User: The target is the RNA-binding protein KhpA from Clostridia: MSELVLFIAKSLVDNPDAVSVETKQDGDYTVIELHVAEGDMGKVIGKQGRIAKAIRTVVKAASVRENKKYMVEIA

My starting nanobody is: QVQLVESGGGLVQAGGSLRLSCAASGSISDEDFMGWYRQAPGKQRELVAAIDRNIIILYADSVKGRFTISRDNAKNTVYLQMNSLKPGDTAVYYCNLLMYYDDDMYDYWGQGTQVTVSS

The two are predicted to dock like this:
């Protein structure tokens, strides 16, 4: 799951080499911790929300397929 | 028409904690983000934290690990728990709702609440 979130983020930000991902467990949630460059933070929720929409779509599908709860924290 | 009602700011010593809240009226979709931006004197307004209804949380790098955003979907309210506050966190904090329509985005802003962290 984290690898797919990483791929999506790298494909859509201006600074793909600064993108990294980690995972942690927080209660019932598996939390995908995505790091992006400061200048790319605005693109995540920016015009039309393309990055956020792509991440949401993939994570929702994986949650159903795997019967798991996921969250994505972006910093 | 969406209205945002903020509360919770104030003066606190470094190392202290504050909790901000923001309640939104009106209809909000699963893709919309609520959160906070902040602006210190002479600086540009910057994102602090944002959360949608489902999956995604954003934090500025400077607050990650110290601030926690959460939401109460029944009340359309988001909360920002600010721990381990530093003088550099001093700013006016603005609640923000970012709504997506078709190909456009619309920002709605609260009036702002002052947070002052003394050393």
């Amino acid at each position: 799951m984290s690898e797919l979130v990483l791929f999506i983020a790298k494909s859509l930000v201006d600074n793909p080499d600064a993108v990294s991902v980690e995972t942690k467990q927080d209660g019932d949630y598996t939390v995908i911790e995505l790091h992006v460059a400061e200048g790319d933070m605005g693109k995540v929720i920016g015009k039309q929300g393309r990055i956020a929409k792509a991440i949401r779509t993939v994570v929702k599908a994986a949650s159903v397929r795997e019967n798991k709860k996921y969250m994505v924290e972006i910093a | 028409q969406v209205q945002l009602v903020e509360s919770g700011g104030g003066l606190v010593q470094a190392g202290g904690s504050l909790r901000l809240s923001c309640a939104a009226s009106g209809s909000i979709s699963d893709e919309d983000f609520m959160g906070w931006y902040r602006q210190a004197p002479g600086k540009q307004r910057e994102l602090v934290a944002a959360i949608d209804r489902n999956i995604i949380i954003l934090y500025a790098d400077s607050v990650k690990g110290r601030f926690t955003i959460s939401r109460d979907n029944a009340k359309n309210t988001v909360y920002l728990q600010m721990n381990s506050l530093k003088p550099g966190d001093t700013a006016v904090y603005y609640c923000n709702l970012l709504m997506y329509y078709d190909d456009d985005m619309y920002d709605y802003w609260g009036q702002g609440t002052q947070v002052t962290v003394s050393s």

Where does it sit?

Reply: It covers a helical face of the target running from M41 to K60, including the G46 to G49 loop, and the neighbouring strand from Y70 to A75. Numbering is sequential along each chain, with no antibody scheme. The structures, and every verdict on binding, are computed rather than measured.

User: In the binder's CDR3, D102 just grazes target K53. Does D102Y hurt binding?

Reply: No, predicted binding is essentially unchanged. The tyrosine finds no lasting contact, so this position probably contributes little. The starting design remains the reference, the best so far, on which each mutation is made.

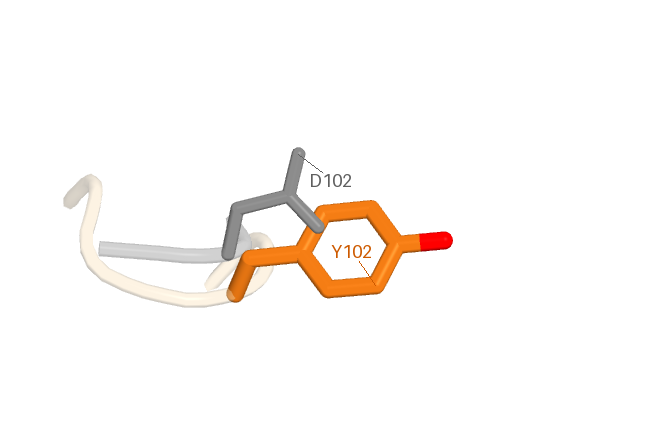
D102Y is shown with the old side chain gray and the new one orange, with no target residue (blue in the close-ups) near enough to draw. Only one of the repeated predictions is pictured each time, with dashes for its possible hydrogen bonds; the description keeps to bonds found in a majority of the models.

User: Binder I56, in CDR2, rests against target A52, I55 and I74. Before I order I56R, does it hurt binding?

Reply: Yes, predicted binding suffers badly, and no reliable pose emerges. A long, charged side chain probably cannot settle into that hydrophobic patch.

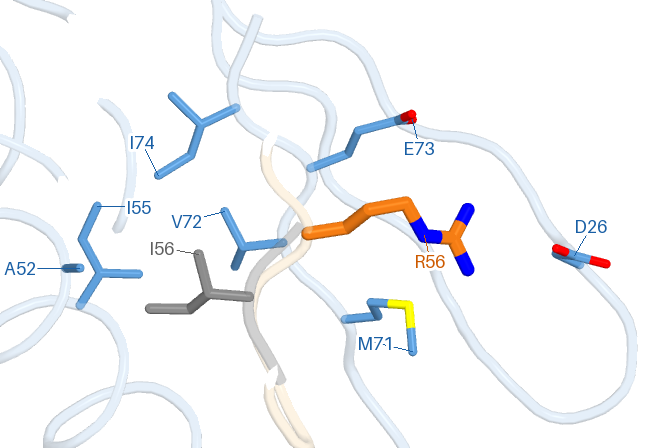
I56R is shown with target residues including A52, I55 and I74.

User: The binder's own I55 touches target R56, V59 and K60, and its backbone hydrogen-bonds to that of V72. Would I55L help or hurt?

Reply: Neither, really, in the prediction. Leucine keeps all of those contacts except K60, so a similar hydrophobic side chain seems to serve equally well.

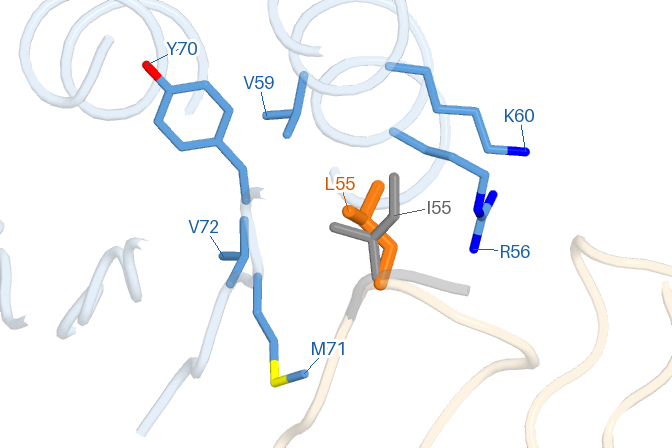
I55L is shown with target residues including R56, V59, K60 and V72.

User: Binder D52, in CDR2, forms a salt bridge with target R56. Is D52Y an upgrade over the reference?

Reply: No, it's a large predicted downgrade, with no trustworthy placement of the binder. The lost charge, the added bulk or both could be responsible.

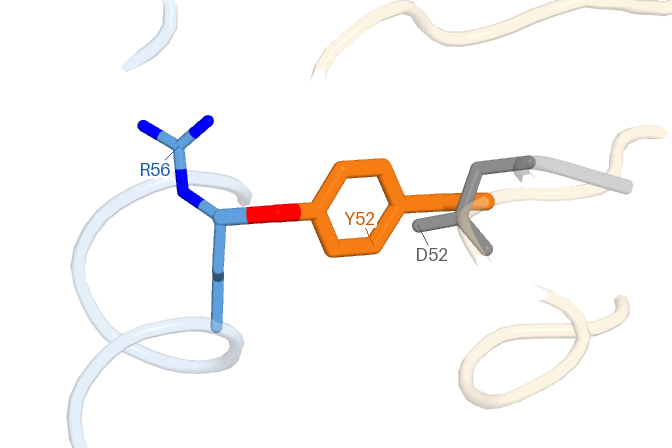
D52Y is shown with target R56.

User: Does D52N, replacing the same partner of target R56, hurt binding?

Reply: Yes, it is predicted to hurt severely, and the pose is again uncertain. Asparagine is about the size of aspartate, so the missing negative charge is the likeliest explanation for both results.

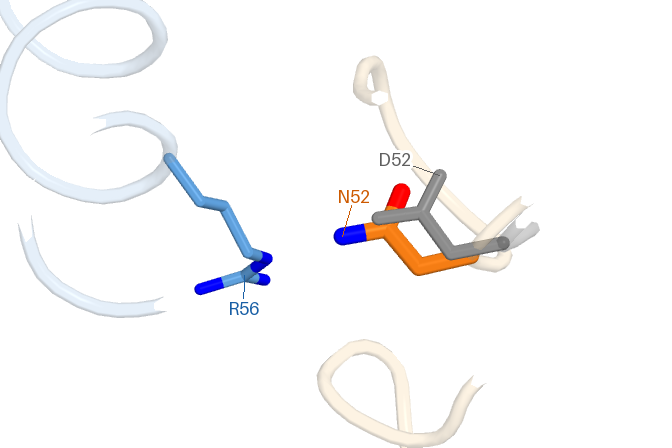
D52N is shown with target R56.

User: Binder L58, in CDR2, lies against target M41, V44 and I45. Before L58E goes on the order sheet, does it hurt binding?

Reply: Yes, computed binding falls sharply, and no convincing complex forms. Burying a carboxylate against those nonpolar side chains is probably too costly.

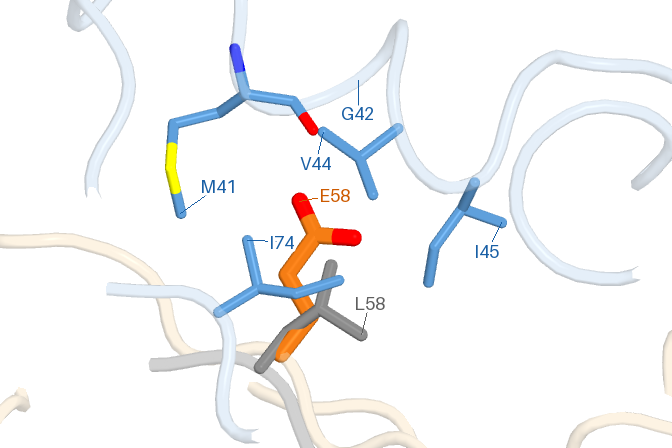
L58E is shown with target M41, G42, V44, I45 and I74.

User: Binder M105, in CDR3, contacts target G46 and K47. Would M105F help or hurt?

Reply: Neither, as modelled. The ring only brushes target K47 and Q48, which suggests that methionine's packing on this loop is not essential.

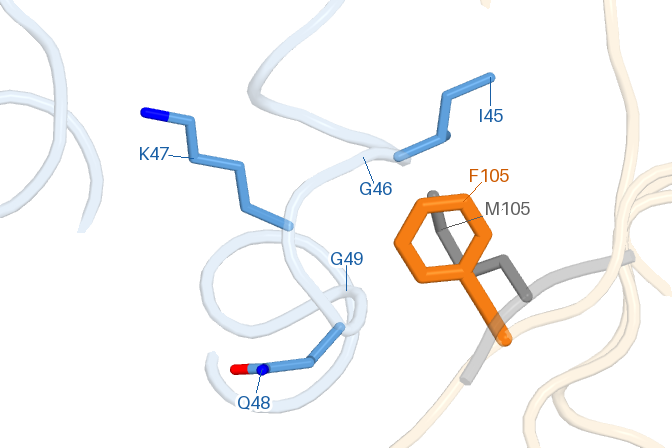
M105F is shown with target I45 through G49.

User: Binder L98, also in CDR3, leans on target I45. Is L98V an upgrade?

Reply: No, it's a predicted sideways move. Valine still reaches I45, which may be all this position needs. Elsewhere, binder I55 loses touch with target K60.

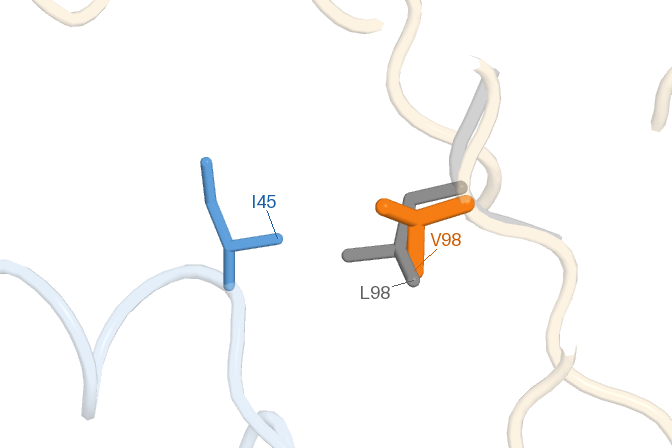
L98V is shown with target I45.

User: Back at binder M105, beside target G46 and K47, does M105Q hurt binding?

Reply: No, it is predicted to help. Glutamine stays against G46 and hydrogen-bonds to the backbone of target Q48. An amide probably suits the loop's exposed backbone better than methionine or phenylalanine does. This design becomes the reference.

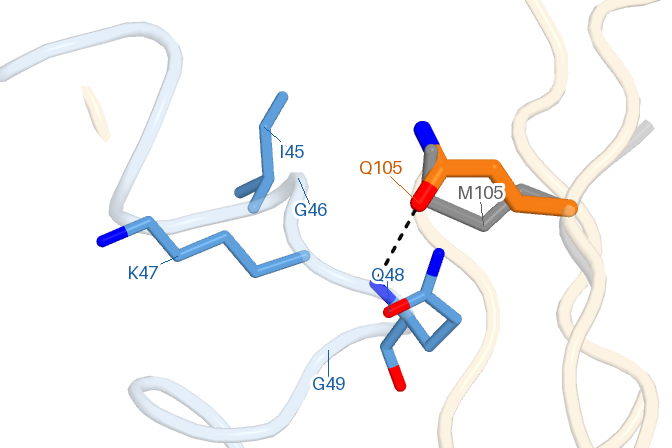
M105Q is shown with target I45 through G49.

User: Binder N54, in CDR2, has no stable target contact. Before I order N54E, does it hurt binding?

Reply: No, it actually improves predicted binding. Glutamate lies against target R56 and K60 and forms salt bridges with both, while binder I55 gains contact with target M71. Matching that positive patch likely explains the gain. The reference now carries M105Q and N54E.

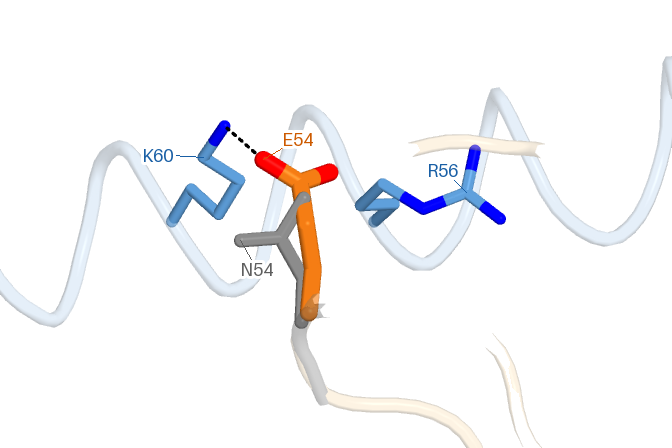
N54E is shown with target R56 and K60.

User: Binder I55 now touches target R56, V59 and M71, with its backbone bonded to V72. Would I55D help or hurt?

Reply: Hurt, and by a lot in the prediction. The backbone bond survives, but the side-chain packing disappears, and binder E54 no longer nestles against target R56. Since leucine is tolerated, this position appears to need hydrophobic bulk despite the positive charges nearby.

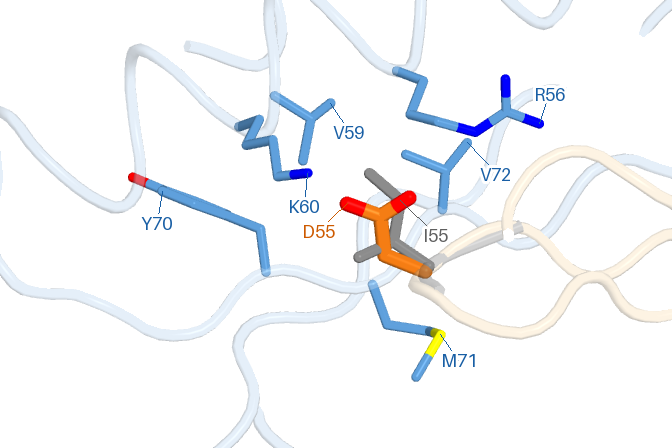
I55D is shown with target residues including R56, V59, M71 and V72.

User: Binder D107, in CDR3, makes no consistent contact with the target. Is D107P an upgrade over the reference?

Reply: No, the computed result is a sideways move. Proline makes no lasting contact either. Binder Q105 shifts its hydrogen bonds from the backbone of target K47 and Q48 to that of I45 and G46. Binder L58 gains target I74, and binder K64 loses a salt bridge to target E73. These changes may cancel out.

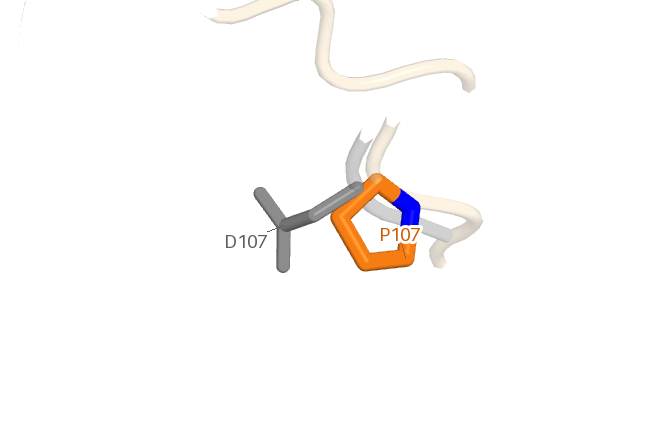
D107P is shown with no target residue near enough to draw.

User: Binder D30, in CDR1, also lacks a regular partner on the target. Does D30L hurt binding?

Reply: No, expected binding is about the same. Leucine finds no partner either, so the position probably lies outside the interface.

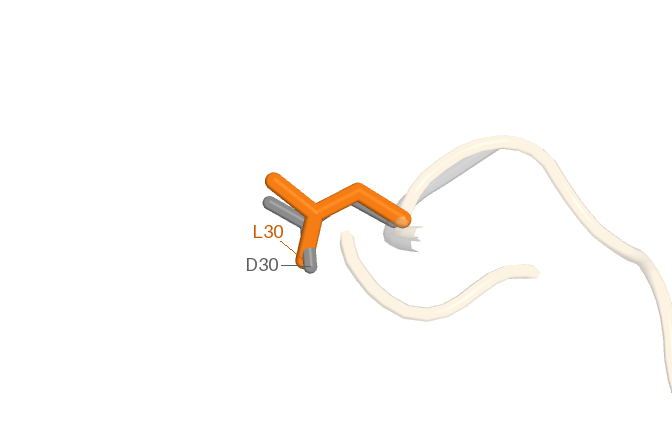
D30L is shown with no target residue in drawing range.

User: Returning to binder L58, on target M41, V44 and I45: before I order L58F, does it hurt binding?

Reply: No, it's predicted to be essentially neutral. Phenylalanine keeps those contacts and adds target I74, while the salt bridge from binder K64 to target E73 is lost. The patch seems to accept a larger hydrophobic group without rewarding it, and the reference keeps leucine.

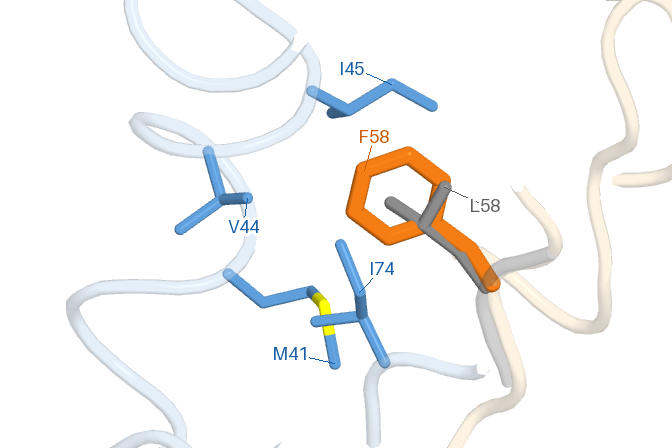
L58F is shown with target M41, V44, I45 and I74.

User: Binder Y100, in CDR3, touches target I45, Q48 and G49 and hydrogen-bonds to the I45 backbone. Would Y100F help or hurt?

Reply: Hurt, according to the prediction. The ring still meets Q48 and G49 but loses both its bond and its packing with I45. Tyrosine's hydroxyl probably anchors it there.

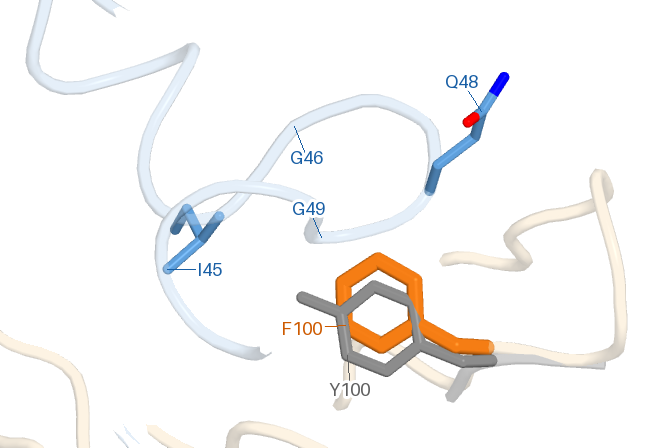
Y100F is shown with target I45, G46, Q48 and G49.

User: Binder M99, in CDR3, has no persistent target contact. Is M99K an upgrade over the reference?

Reply: Yes, it's a predicted upgrade, and it becomes the reference. Lysine makes no stable contact either, binder E31 loses touch with target R56, and binder K64 loses its salt bridge to target E73. The contacts don't explain this gain.

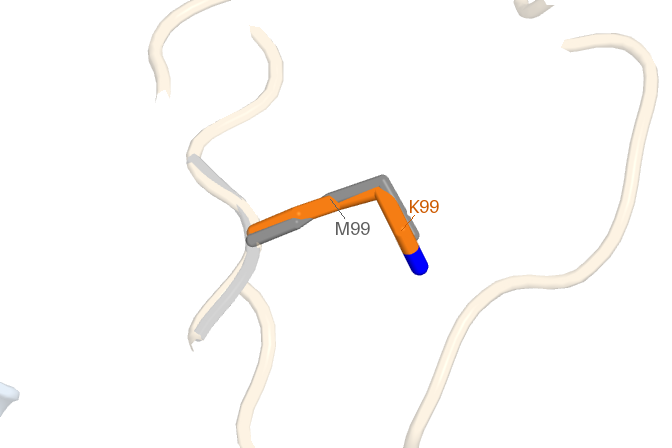
M99K is shown with no target residue close enough to draw.

User: Which design is best overall?

Reply: The one carrying N54E, M99K and M105Q, whose predicted binding is far better than the starting nanobody's: QVQLVESGGGLVQAGGSLRLSCAASGSISDEDFMGWYRQAPGKQRELVAAIDREIIILYADSVKGRFTISRDNAKNTVYLQMNSLKPGDTAVYYCNLLKYYDDDQYDYWGQGTQVTVSS

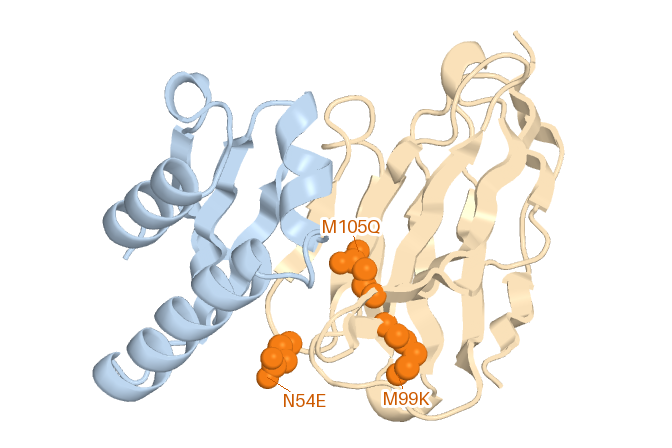
The whole final complex is shown with the target pale blue, the binder pale orange and the side chains from N54E, M99K and M105Q as orange spheres.

User: What does this target want from a binder?

Reply: The predictions favor a CDR2 that pairs with the target's strand, using the backbones of binder I55, I57 and Y59 against target V72 and I74. They favor hydrophobic side chains at binder positions 55, 56 and 58, facing target V59, A52 and the M41/I45 patch respectively. Leucine at 55 and phenylalanine at 58 are tolerated, but the charged residue tried at each of the three positions is heavily penalized.

Negative charge is favored at binder 52 and 54, opposite target R56 and, for 54, also K60. Around the target's I45 to G49 stretch, the predictions prefer side chains that hydrogen-bond to backbone, namely binder Y100 and Q105. Lysine is favored at binder 99 for no evident reason, while the mutations tried at 30, 98, 102 and 107 make little difference. To preserve predicted binding, avoid charging the hydrophobic contacts, neutralizing binder D52 or removing the hydroxyl of binder Y100.